Nanobody design against a DUF2796 domain-containing protein

The surface covered by the binder is mainly an exposed face of β-strands on a DUF2796 domain-containing protein from Alphaproteobacteria. Nonpolar side chains lie beside acidic ones on this face, and a helix and a histidine-bearing loop extend the site. The binder is a nanobody (VHH) that meets this surface with its three CDR loops and part of its framework.

Target sequence: MIAIFVSAASLLASAQGHAHVHGHAELALALDAQGGLYVEFATPMDNVYGFEREPRTDAERAHVDQVNATLTDASAWLDLGRAECTFEPGEIETESDHGHGNLRVTLTASCEDADRMNVNLENLFTHFAGLEEVDLVVLSPTQQQGFELSPSSPSVRIGR

Starting nanobody sequence: QVQLVESGGGLVQAGGSLRLSCAASGFTLLVWRMEWYRQAPGKEREGVATIYVTGHGTRYADSVKGRFTISRDNAKNTVYLQMNSLKPEDTAVYYCNVRAFTDGPGFEDYWGQGTQVTVSA

In silico complex, binder last:
């Protein structure tokens, strides 16, 4: 018996995301046992676009297009060292509500040598001066690891 | 099957305290982050606090910063929200949210059913 709730849609209403902090972003890497990799990068729009609304001018639209092209191309910002990963083109979702906006990039890859993975975000920080810190979580079948990366400490070796 | 069960809500006078709990079960793998959200009648659901699986990062909405503290007990798969100096404006249903990688292609959000917090003047 399915109970009928008038507010079922409100219980499933889109969350506005997590607590919003400018200068901070999240990166999650989920690695399976076959070398499959799932990536999610999430950030306030301001950190990468410089505003948290829809673009209003041709200059702003061109800027958004350039940022999106960078973020959907993993080779431009996500250096995984000797893991030998082959990425598919990324996908972007944006959500803007009442002057606050968030962006999420999802990527998938196959990595031939995931045991040799390092994470280096130097290029990400170079592309986006608004980023001050990335909270990195690496999830594998055997362990979970967390790191805080920054322009002054942009890389980390993934342990086993 | 993933289950999130919130508890600890209730009626409290302004200036009082409550501690909410969210117990998570049914995850075969990897919770990335846990969050508390709240929804007052007639308003959109809003984020309140975030904690990452490693425990080293927390984030708070401005309206609760300094009064609320999120914490996690990894051994119990439980996240807590300690709410101090409560105001009538904190009255809402509080929801636990977990973002995790399980069997699907990528990360998924899971929600509890919520627990009511009512702060009387």
């Amino acid at each position: 018996m399915i109970a009928i709730f008038v507010s079922a849609a409100s219980l499933l209403a889109s969350a506005q995301g997590h607590a919003h902090v400018h200068g901070h972003a999240e990166l999650a890497l989920a690695l399976d046992a076959q070398g499959g990799l799932y990536v999610e990068f999430a950030t306030p729009m301001d950190n990468v676009y410089g505003f948290e609304r829809e673009p209003r001018t041709d200059a702003e639209r061109a800027h958004v297009d350039q940022v999106n092209a960078t973020l959907t191309d993993a080779s431009a910002w996500l250096d995984l060292g000797r893991a030998e990963c082959t990425f598919e083109p990324g996908e972007i979702e944006t959500e803007s509500d009442h002057g606050h906006g968030n962006l999420r990039v999802t990527l998938t890859a196959s990595c031939e040598d995931a045991d040799r993975m390092n994470v280096n975000l130097e290029n990400l920080f170079t592309h986006f001066a608004g980023l001050e810190e990335v909270d990195l979580v690496v999830l594998s079948p055997t362990q979970q690891q967390g790191f805080e990366l920054s322009p002054s400490s942009p890389s980390v070796r993934i342990g086993r | 099957q993933v289950q999130l069960v919130e508890s600890g809500g209730g009626l409290v006078q302004a200036g009082g305290s409550l501690r909410l709990s969210c117990a998570a079960s049914g995850f075969t793998l990897l919770v990335w982050r846990m969050e508390w959200y709240r929804q007052a009648p007639g308003k959109e659901r809003e984020g309140v606090a975030t904690i990452y699986v490693t425990g080293h990062g927390t984030r708070y909405a401005d309206s609760v910063k300094g009064r609320f503290t999120i914490s996690r007990d990894n051994a119990k798969n439980t996240v807590y929200l300690q709410m101090n100096s409560l105001k009538p404006e904190d009255t809402a249903v509080y929801y636990c949210n977990v973002r995790a990688f399980t069997d699907g292609p990528g990360f998924e959000d899971y929600w509890g059913q919520g627990t009511q917090v009512t702060v009387s003047a």

All structures here are computational predictions, and all outcomes come from scoring their interfaces rather than from measurement. Residues are numbered sequentially along each chain, not by an antibody scheme. Every change is made in the binder, and each variant is compared with the parent sequence, the best design up to that point.

1. Changing L to F at position 30 (CDR1) and V to L at position 53 (CDR2) gives a much lower predicted affinity. In the starting design, binder L30 rests against target L139 and Q144, and binder V53 also meets Q144. The variant cannot be placed reliably on the target. Two larger side chains may crowd this region, but their effects cannot be separated, and the starting design remains the parent.

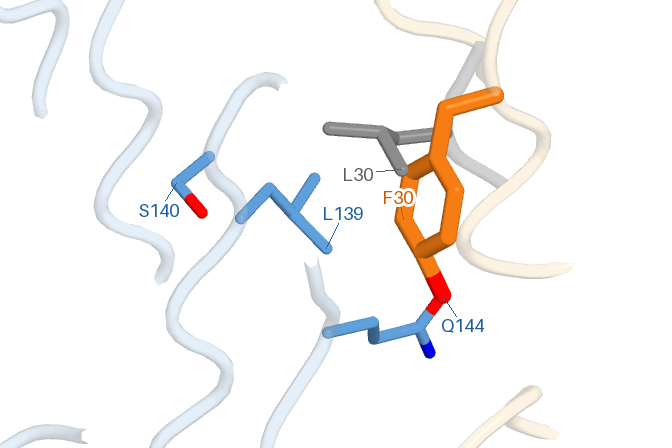
The change of L to F at position 30, with the old side chain in gray, the new one in orange, and target L139, S140 and Q144 in blue. Here and below, any dashes link polar atoms that lie close in one sampled model; some don't hold up in repeat predictions, and the text doesn't count them.

2. With F to M at position 101 (CDR3), the variant ranks far better and becomes the parent sequence. Methionine covers the same target residues as phenylalanine, A30 and Y38. Elsewhere, binder W32 gains contact with target L27, and binder H56 forms a hydrogen bond to target D135. A flexible, slimmer side chain may keep the nonpolar contact while letting the other loops settle more closely.

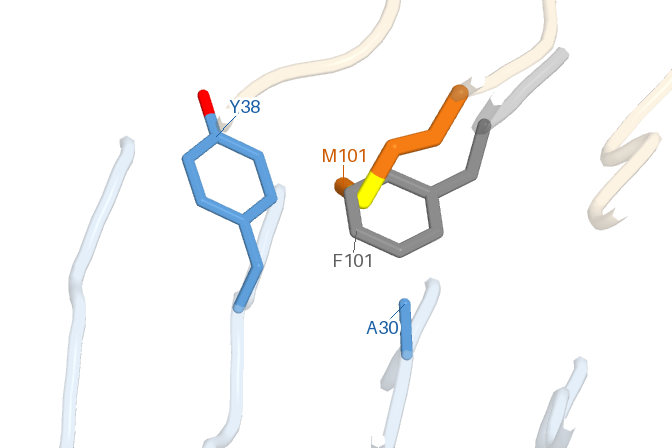
F to M at position 101, beside target A30 and Y38.

3. The combination of M to V at position 101 and G to F at position 106, both in CDR3, is computed to be highly unfavorable. In the parent, M101 lies against target A30 and Y38, while G106 only grazes Y38. No dependable binding geometry emerges for the variant. Valine may be too short or phenylalanine too bulky, and neither is kept.

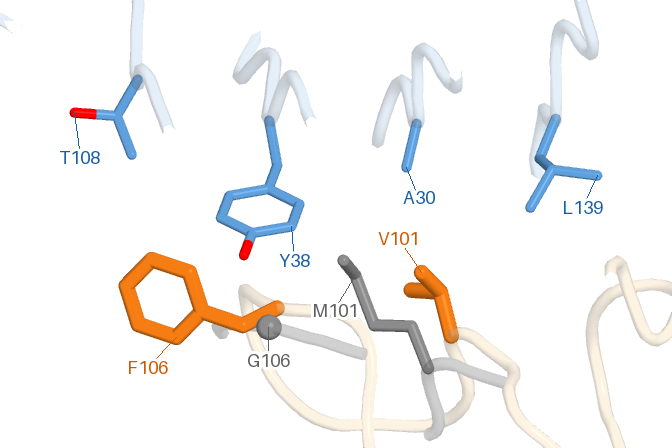
M to V at position 101 and G to F at position 106, with target A30, Y38 and L139.

4. Changing E to R at position 46 (framework) and G to P at position 106 (CDR3) yields a higher predicted affinity, and both changes are carried forward. Binder P106 now sits against target Y38, as does its neighbor P105, although binder R59 loses a hydrogen bond to the backbone of target A25. Position 46 stays peripheral, adding a faint contact with target H98 to one with G17. Proline rings pair well with aromatic rings and stiffen loops, so P106 is a plausible contributor, though it is not tested alone.

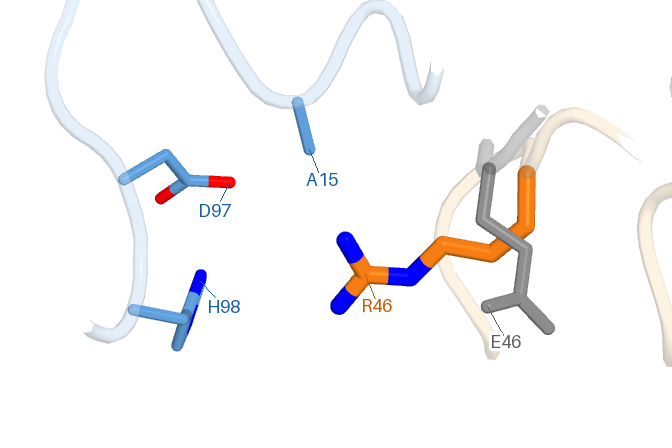
E to R at position 46, near target A15, D97 and H98.

5. A change of R to V at position 46 leaves the predicted affinity about the same. The arginine's marginal contacts with target G17 and H98 disappear, and valine makes no consistent contact of its own. The positive charge therefore seems to add little at this framework position. The parent retains R46.

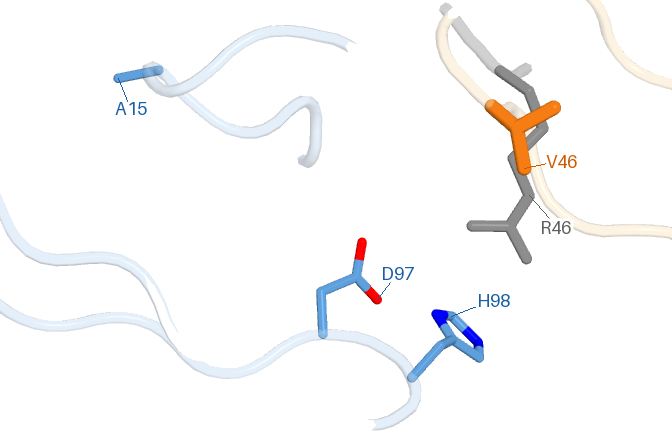
R to V at position 46, with target A15, D97 and H98.

6. The variant with T to V at position 50 (CDR2) and R to F at position 99 (CDR3) underperforms severely in silico and is set aside. Binder T50 only brushes target H18 and A19, whereas R99 forms a salt bridge with target E40 despite lying near the like-charged target R104. The variant has no trustworthy placement. Loss of the salt bridge is a reasonable explanation, but an effect of the valine cannot be excluded.

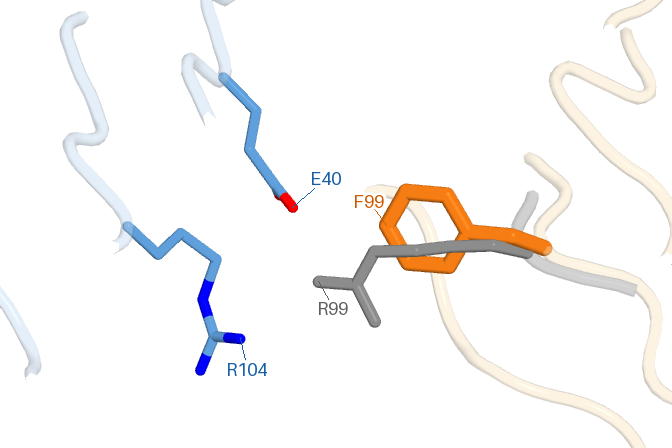
R to F at position 99, with the variant laid onto the parent's pose beside target E40 and R104.

7. Changing P to Y at position 105 (CDR3) produces a variant that is inferior by the score. Proline lies against target Y38, but the larger tyrosine finds no stable partner, and binder M101 also loses its contact with target A30. The compact ring probably helps shape CDR3 over this patch, and P105 stays.

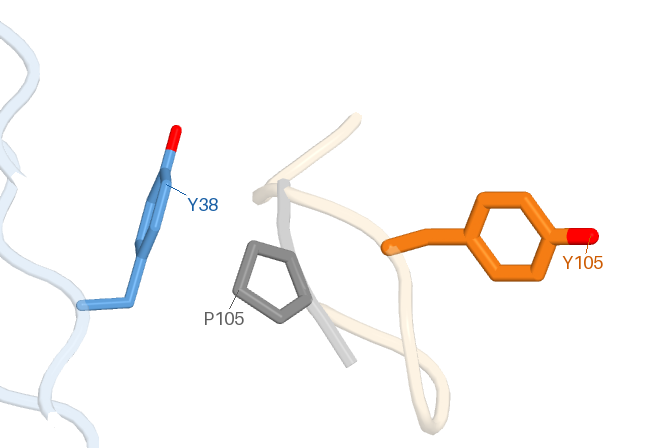
P to Y at position 105, beside target Y38.

8. With T to I at position 54 (CDR2), predicted affinity is far lower. Threonine lies along target Q144, Q145 and G146, while isoleucine keeps the glutamines and trades G146 for V137. Binder Y52 loses its own contact with V137, V53 loses Q144, and the H56 hydrogen bond to target D135 breaks. A new contact between binder W111 and target Q16 does not compensate. The larger nonpolar side chain appears to displace its CDR2 neighbors, and the parent keeps T54.

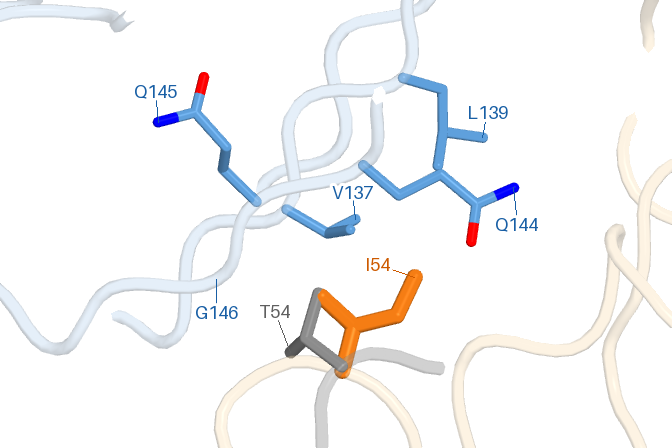
T to I at position 54, with target V137, Q144, Q145 and G146.

9. Pairing Y to F at position 52 (CDR2) with F to Y at position 107 (CDR3) ranks far worse, leaving the parent unchanged. Binder Y52 hydrogen bonds to target E26 and contacts D135 and V137, while binder F107 lies among target A28, Y38, E40 and L139. The modelled complex of the variant is too uncertain to assign contacts. One change removes a hydroxyl that has a partner and the other adds one to a largely nonpolar site, so either could be costly.

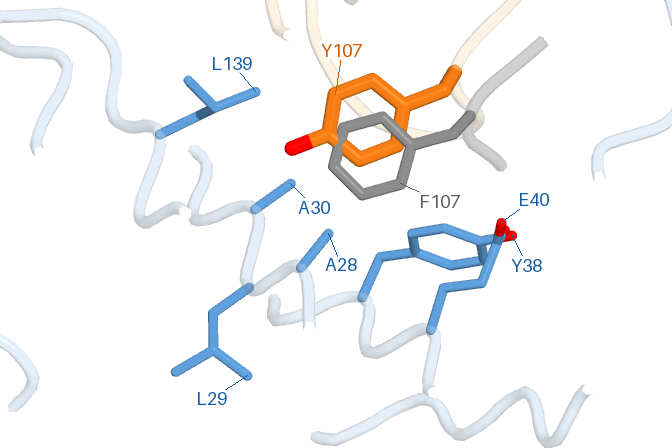
F to Y at position 107, among target A28, Y38, E40 and L139.

10. Changing G to R at position 47 (framework) and Y to N at position 52 is computed to be unfavorable. The backbone hydrogen bond from binder G47 to target G17 gives way to light contacts with target G17, H18 and A19. Asparagine retains target V137 but no longer reaches E26 or D135. The binder shifts, bringing its E35 near the like-charged target E26 and breaking its H56 bond to target D135. Either change could drive this movement, and neither is adopted.

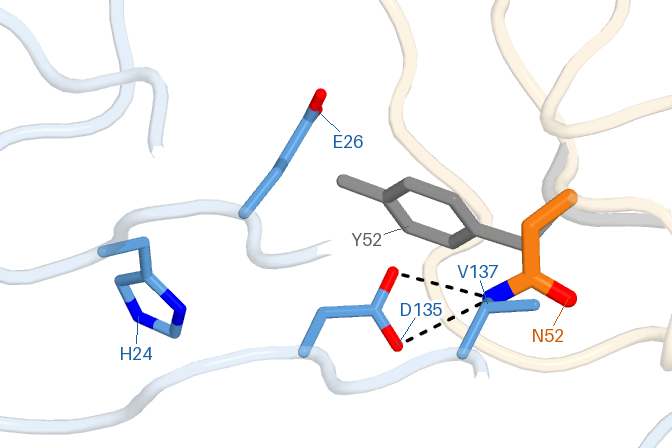
Y to N at position 52, with target H24, E26, D135 and V137.

11. The variant with L to Y at position 30 and R to P at position 46 outperforms the parent in silico and replaces it. In that parent, binder L30 only skims target L139 and S140. Tyrosine makes full contact with both, reaches target A30 and hydrogen bonds to the backbone of target L31. Binder P46 merely grazes target Q16, while nearby binder E44 gains a hydrogen bond to target H98. The contacts point toward the tyrosine, although proline may also contribute.

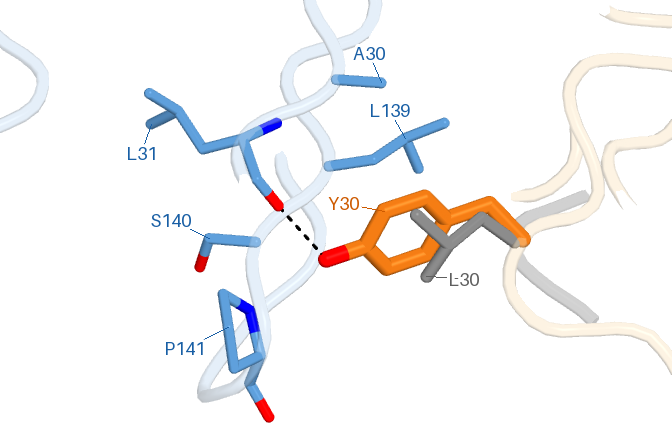
L to Y at position 30, beside target A30, L31, L139 and S140.

12. Changing Y to I at position 30 and P to G at position 106 makes the variant far inferior by the score. Isoleucine retains only target L139, and glycine scarcely reaches target Y38. Binder P105 also loses Y38, W32 loses target L27, and H56 loses its bond to target D135, while binder R45 gains target L12. Loosening CDR1 and CDR3 together may account for the size of the drop. Both changes are discarded.

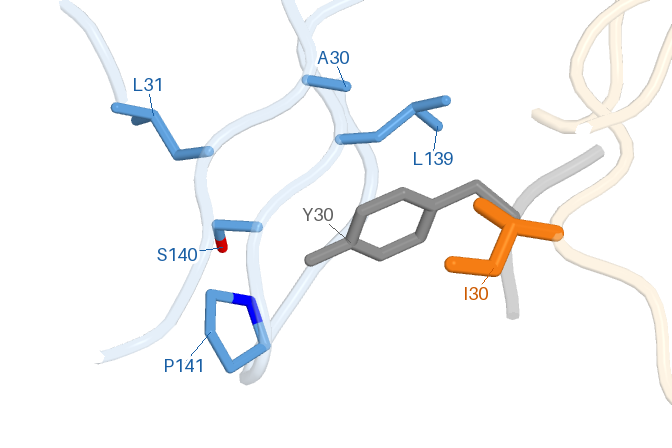
Y to I at position 30, with target A30, L31, L139 and S140.

13. With Y to N at position 30, the variant ranks worse and is not kept. Asparagine makes only a glancing contact with target L139 and no hydrogen bond to target L31. Binder W32 gains L139 but loses target L27 and E40. A polar group appears insufficient when the side chain is too short to span this site.

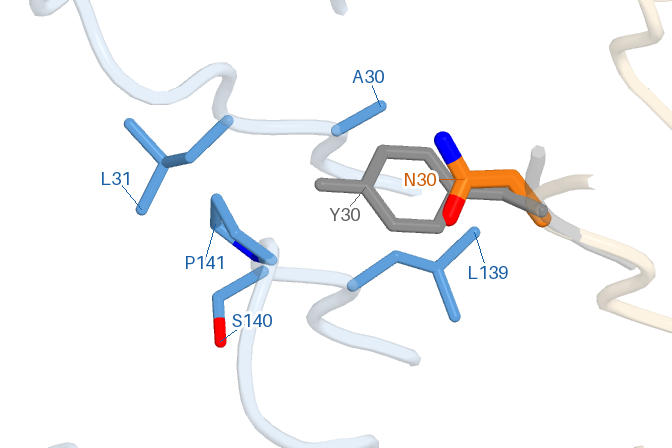
Y to N at position 30, near target A30, L31, L139 and S140.

14. Combining Y to R at position 30 with P to E at position 46 lowers the predicted affinity, so the parent stands. Arginine contacts target L139 and hydrogen bonds to the backbone of both target L31 and L139, but gives up target A30 and S140. Binder E46 has no lasting contact, and the H56 bond to target D135 is lost. Extra hydrogen bonding seemingly cannot replace the ring's broad contact, though the change at position 46 may share the cost.

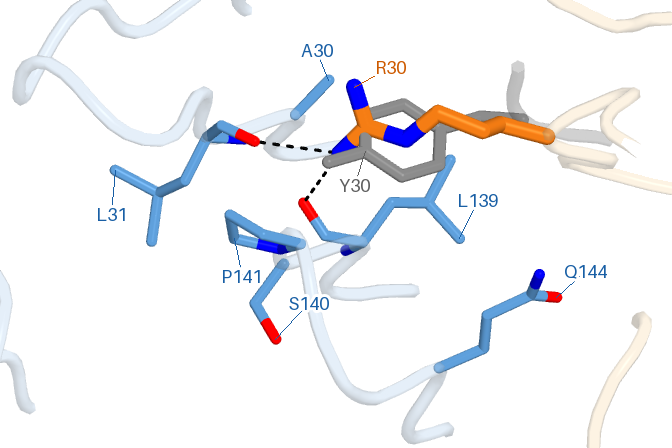
Y to R at position 30, with target A30, L31, L139, S140 and Q144.

15. Changing Y to V at position 30 and Y to K at position 52 is computed to be strongly unfavorable. Valine keeps only target L139. Lysine forms salt bridges with target E26 and D135, yet binder R33 loses its close packing with E26, and binder H56 loses both its bond to D135 and its packing with target F147. Lysine may compete for acids that already have partners, but its effect is confounded with the loss of Y30. The parent keeps both tyrosines.

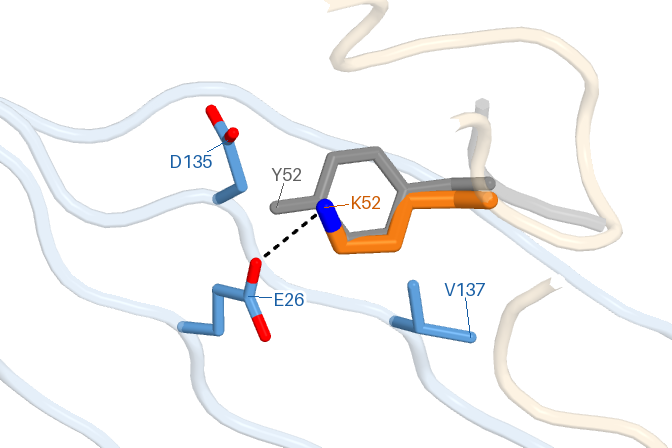
Y to K at position 52, beside target E26, D135 and V137.

16. A change of Y to H at position 30 underperforms in silico and is not retained. Histidine preserves the hydrogen bond to the target L31 backbone and the contacts with L139 and S140, but does not reach target A30. This single change suggests that the full extent of the tyrosine ring matters in addition to its hydrogen bond.

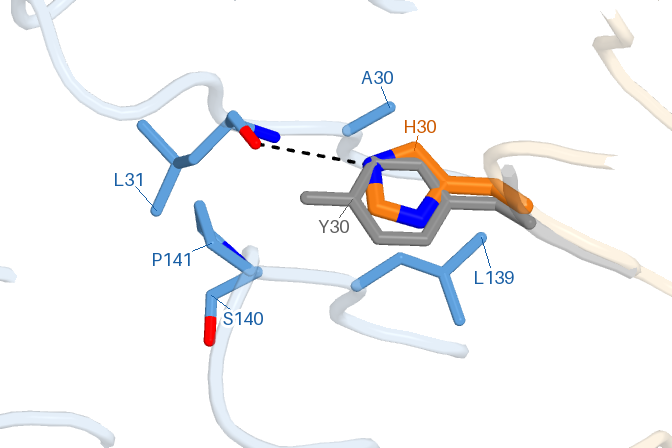
Y to H at position 30, with target A30, L31, L139 and S140.

17. With G to S at position 47 and V to L at position 53, the variant ranks far worse and is dropped. Binder G47 lightly touches target G17, H18 and A19 in this parent, and serine forms a backbone hydrogen bond with G17. Binder V53 lies loosely near target V137, L139 and Q144, whereas leucine grazes only Q144. The H56 bond to target D135 is lost. Leucine may disturb CDR2, but these modest differences do not fully explain so large a drop.

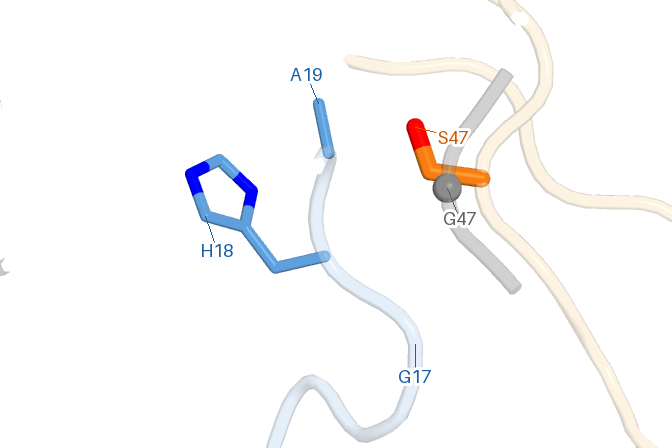
G to S at position 47, beside target G17, H18 and A19.

18. Changing G to A at position 47 is computed to be roughly neutral. In place of glycine's light contacts, alanine forms a backbone hydrogen bond with target G17 and rests against H18, which binder Y37 now also meets. A small side chain seems to be tolerated, but the added contacts bring no computed advantage, and G47 is retained.

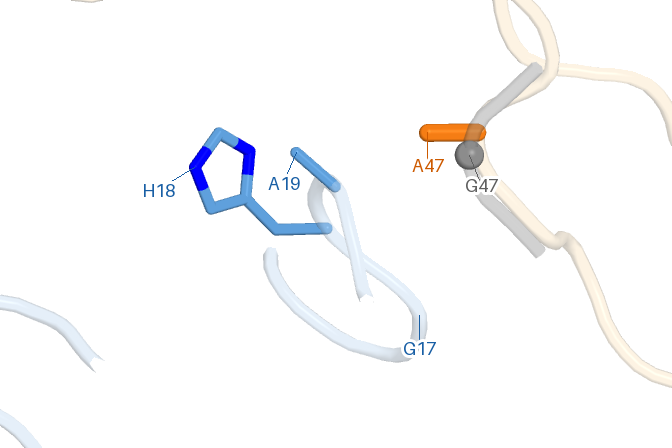
G to A at position 47, with target G17, H18 and A19.

The best design overall is variant 11, which ranks far better than the starting nanobody and has a confidently predicted interface. Its net changes are L to Y at position 30, E to P at position 46, F to M at position 101 and G to P at position 106.

Final nanobody sequence: QVQLVESGGGLVQAGGSLRLSCAASGFTLYVWRMEWYRQAPGKERPGVATIYVTGHGTRYADSVKGRFTISRDNAKNTVYLQMNSLKPEDTAVYYCNVRAMTDGPPFEDYWGQGTQVTVSA

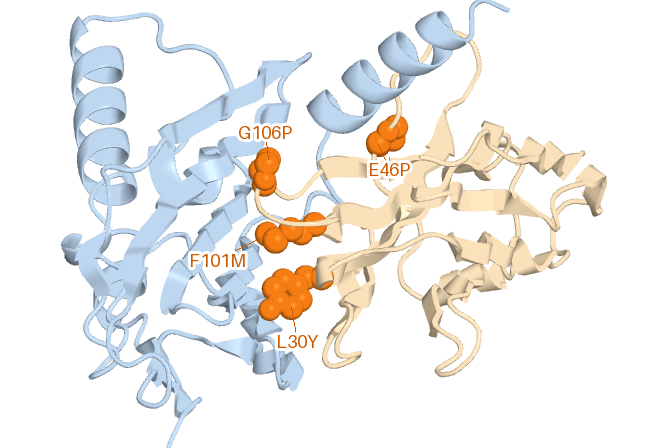
The whole final complex, with the target in pale blue, the binder in pale orange, and the side chains that differ from the start as orange spheres.

The predictions favor a binder that covers the nonpolar part of the strand face with closely fitted side chains. Tyrosine is preferred at binder position 30, where it spans target A30, L139 and S140 and bonds to the L31 backbone. Binder W32 and F107 supply aromatic surface around target A28. Around target Y38, the favored arrangement is a flexible methionine at position 101 with prolines at positions 105 and 106.

The target's acids are met by polar and basic partners in the favored model: binder R33 and Y52 for E26, binder H56 and R59 for D135, and binder R99 for E40. None of these partners is changed alone, so their individual roles are inferred. Every variant that loses the H56 hydrogen bond to D135 ranks worse, which suggests that it marks a well-seated CDR2.

The predictions argue against isoleucine in place of the small, polar threonine at position 54, tyrosine at position 105, and shorter side chains at position 30. On the less direct evidence of paired changes, they also disfavor leucine at position 53 and the replacement of Y52 or R99. Framework positions 46 and 47 tolerate some variation, but additional contacts there do not by themselves raise the predicted affinity.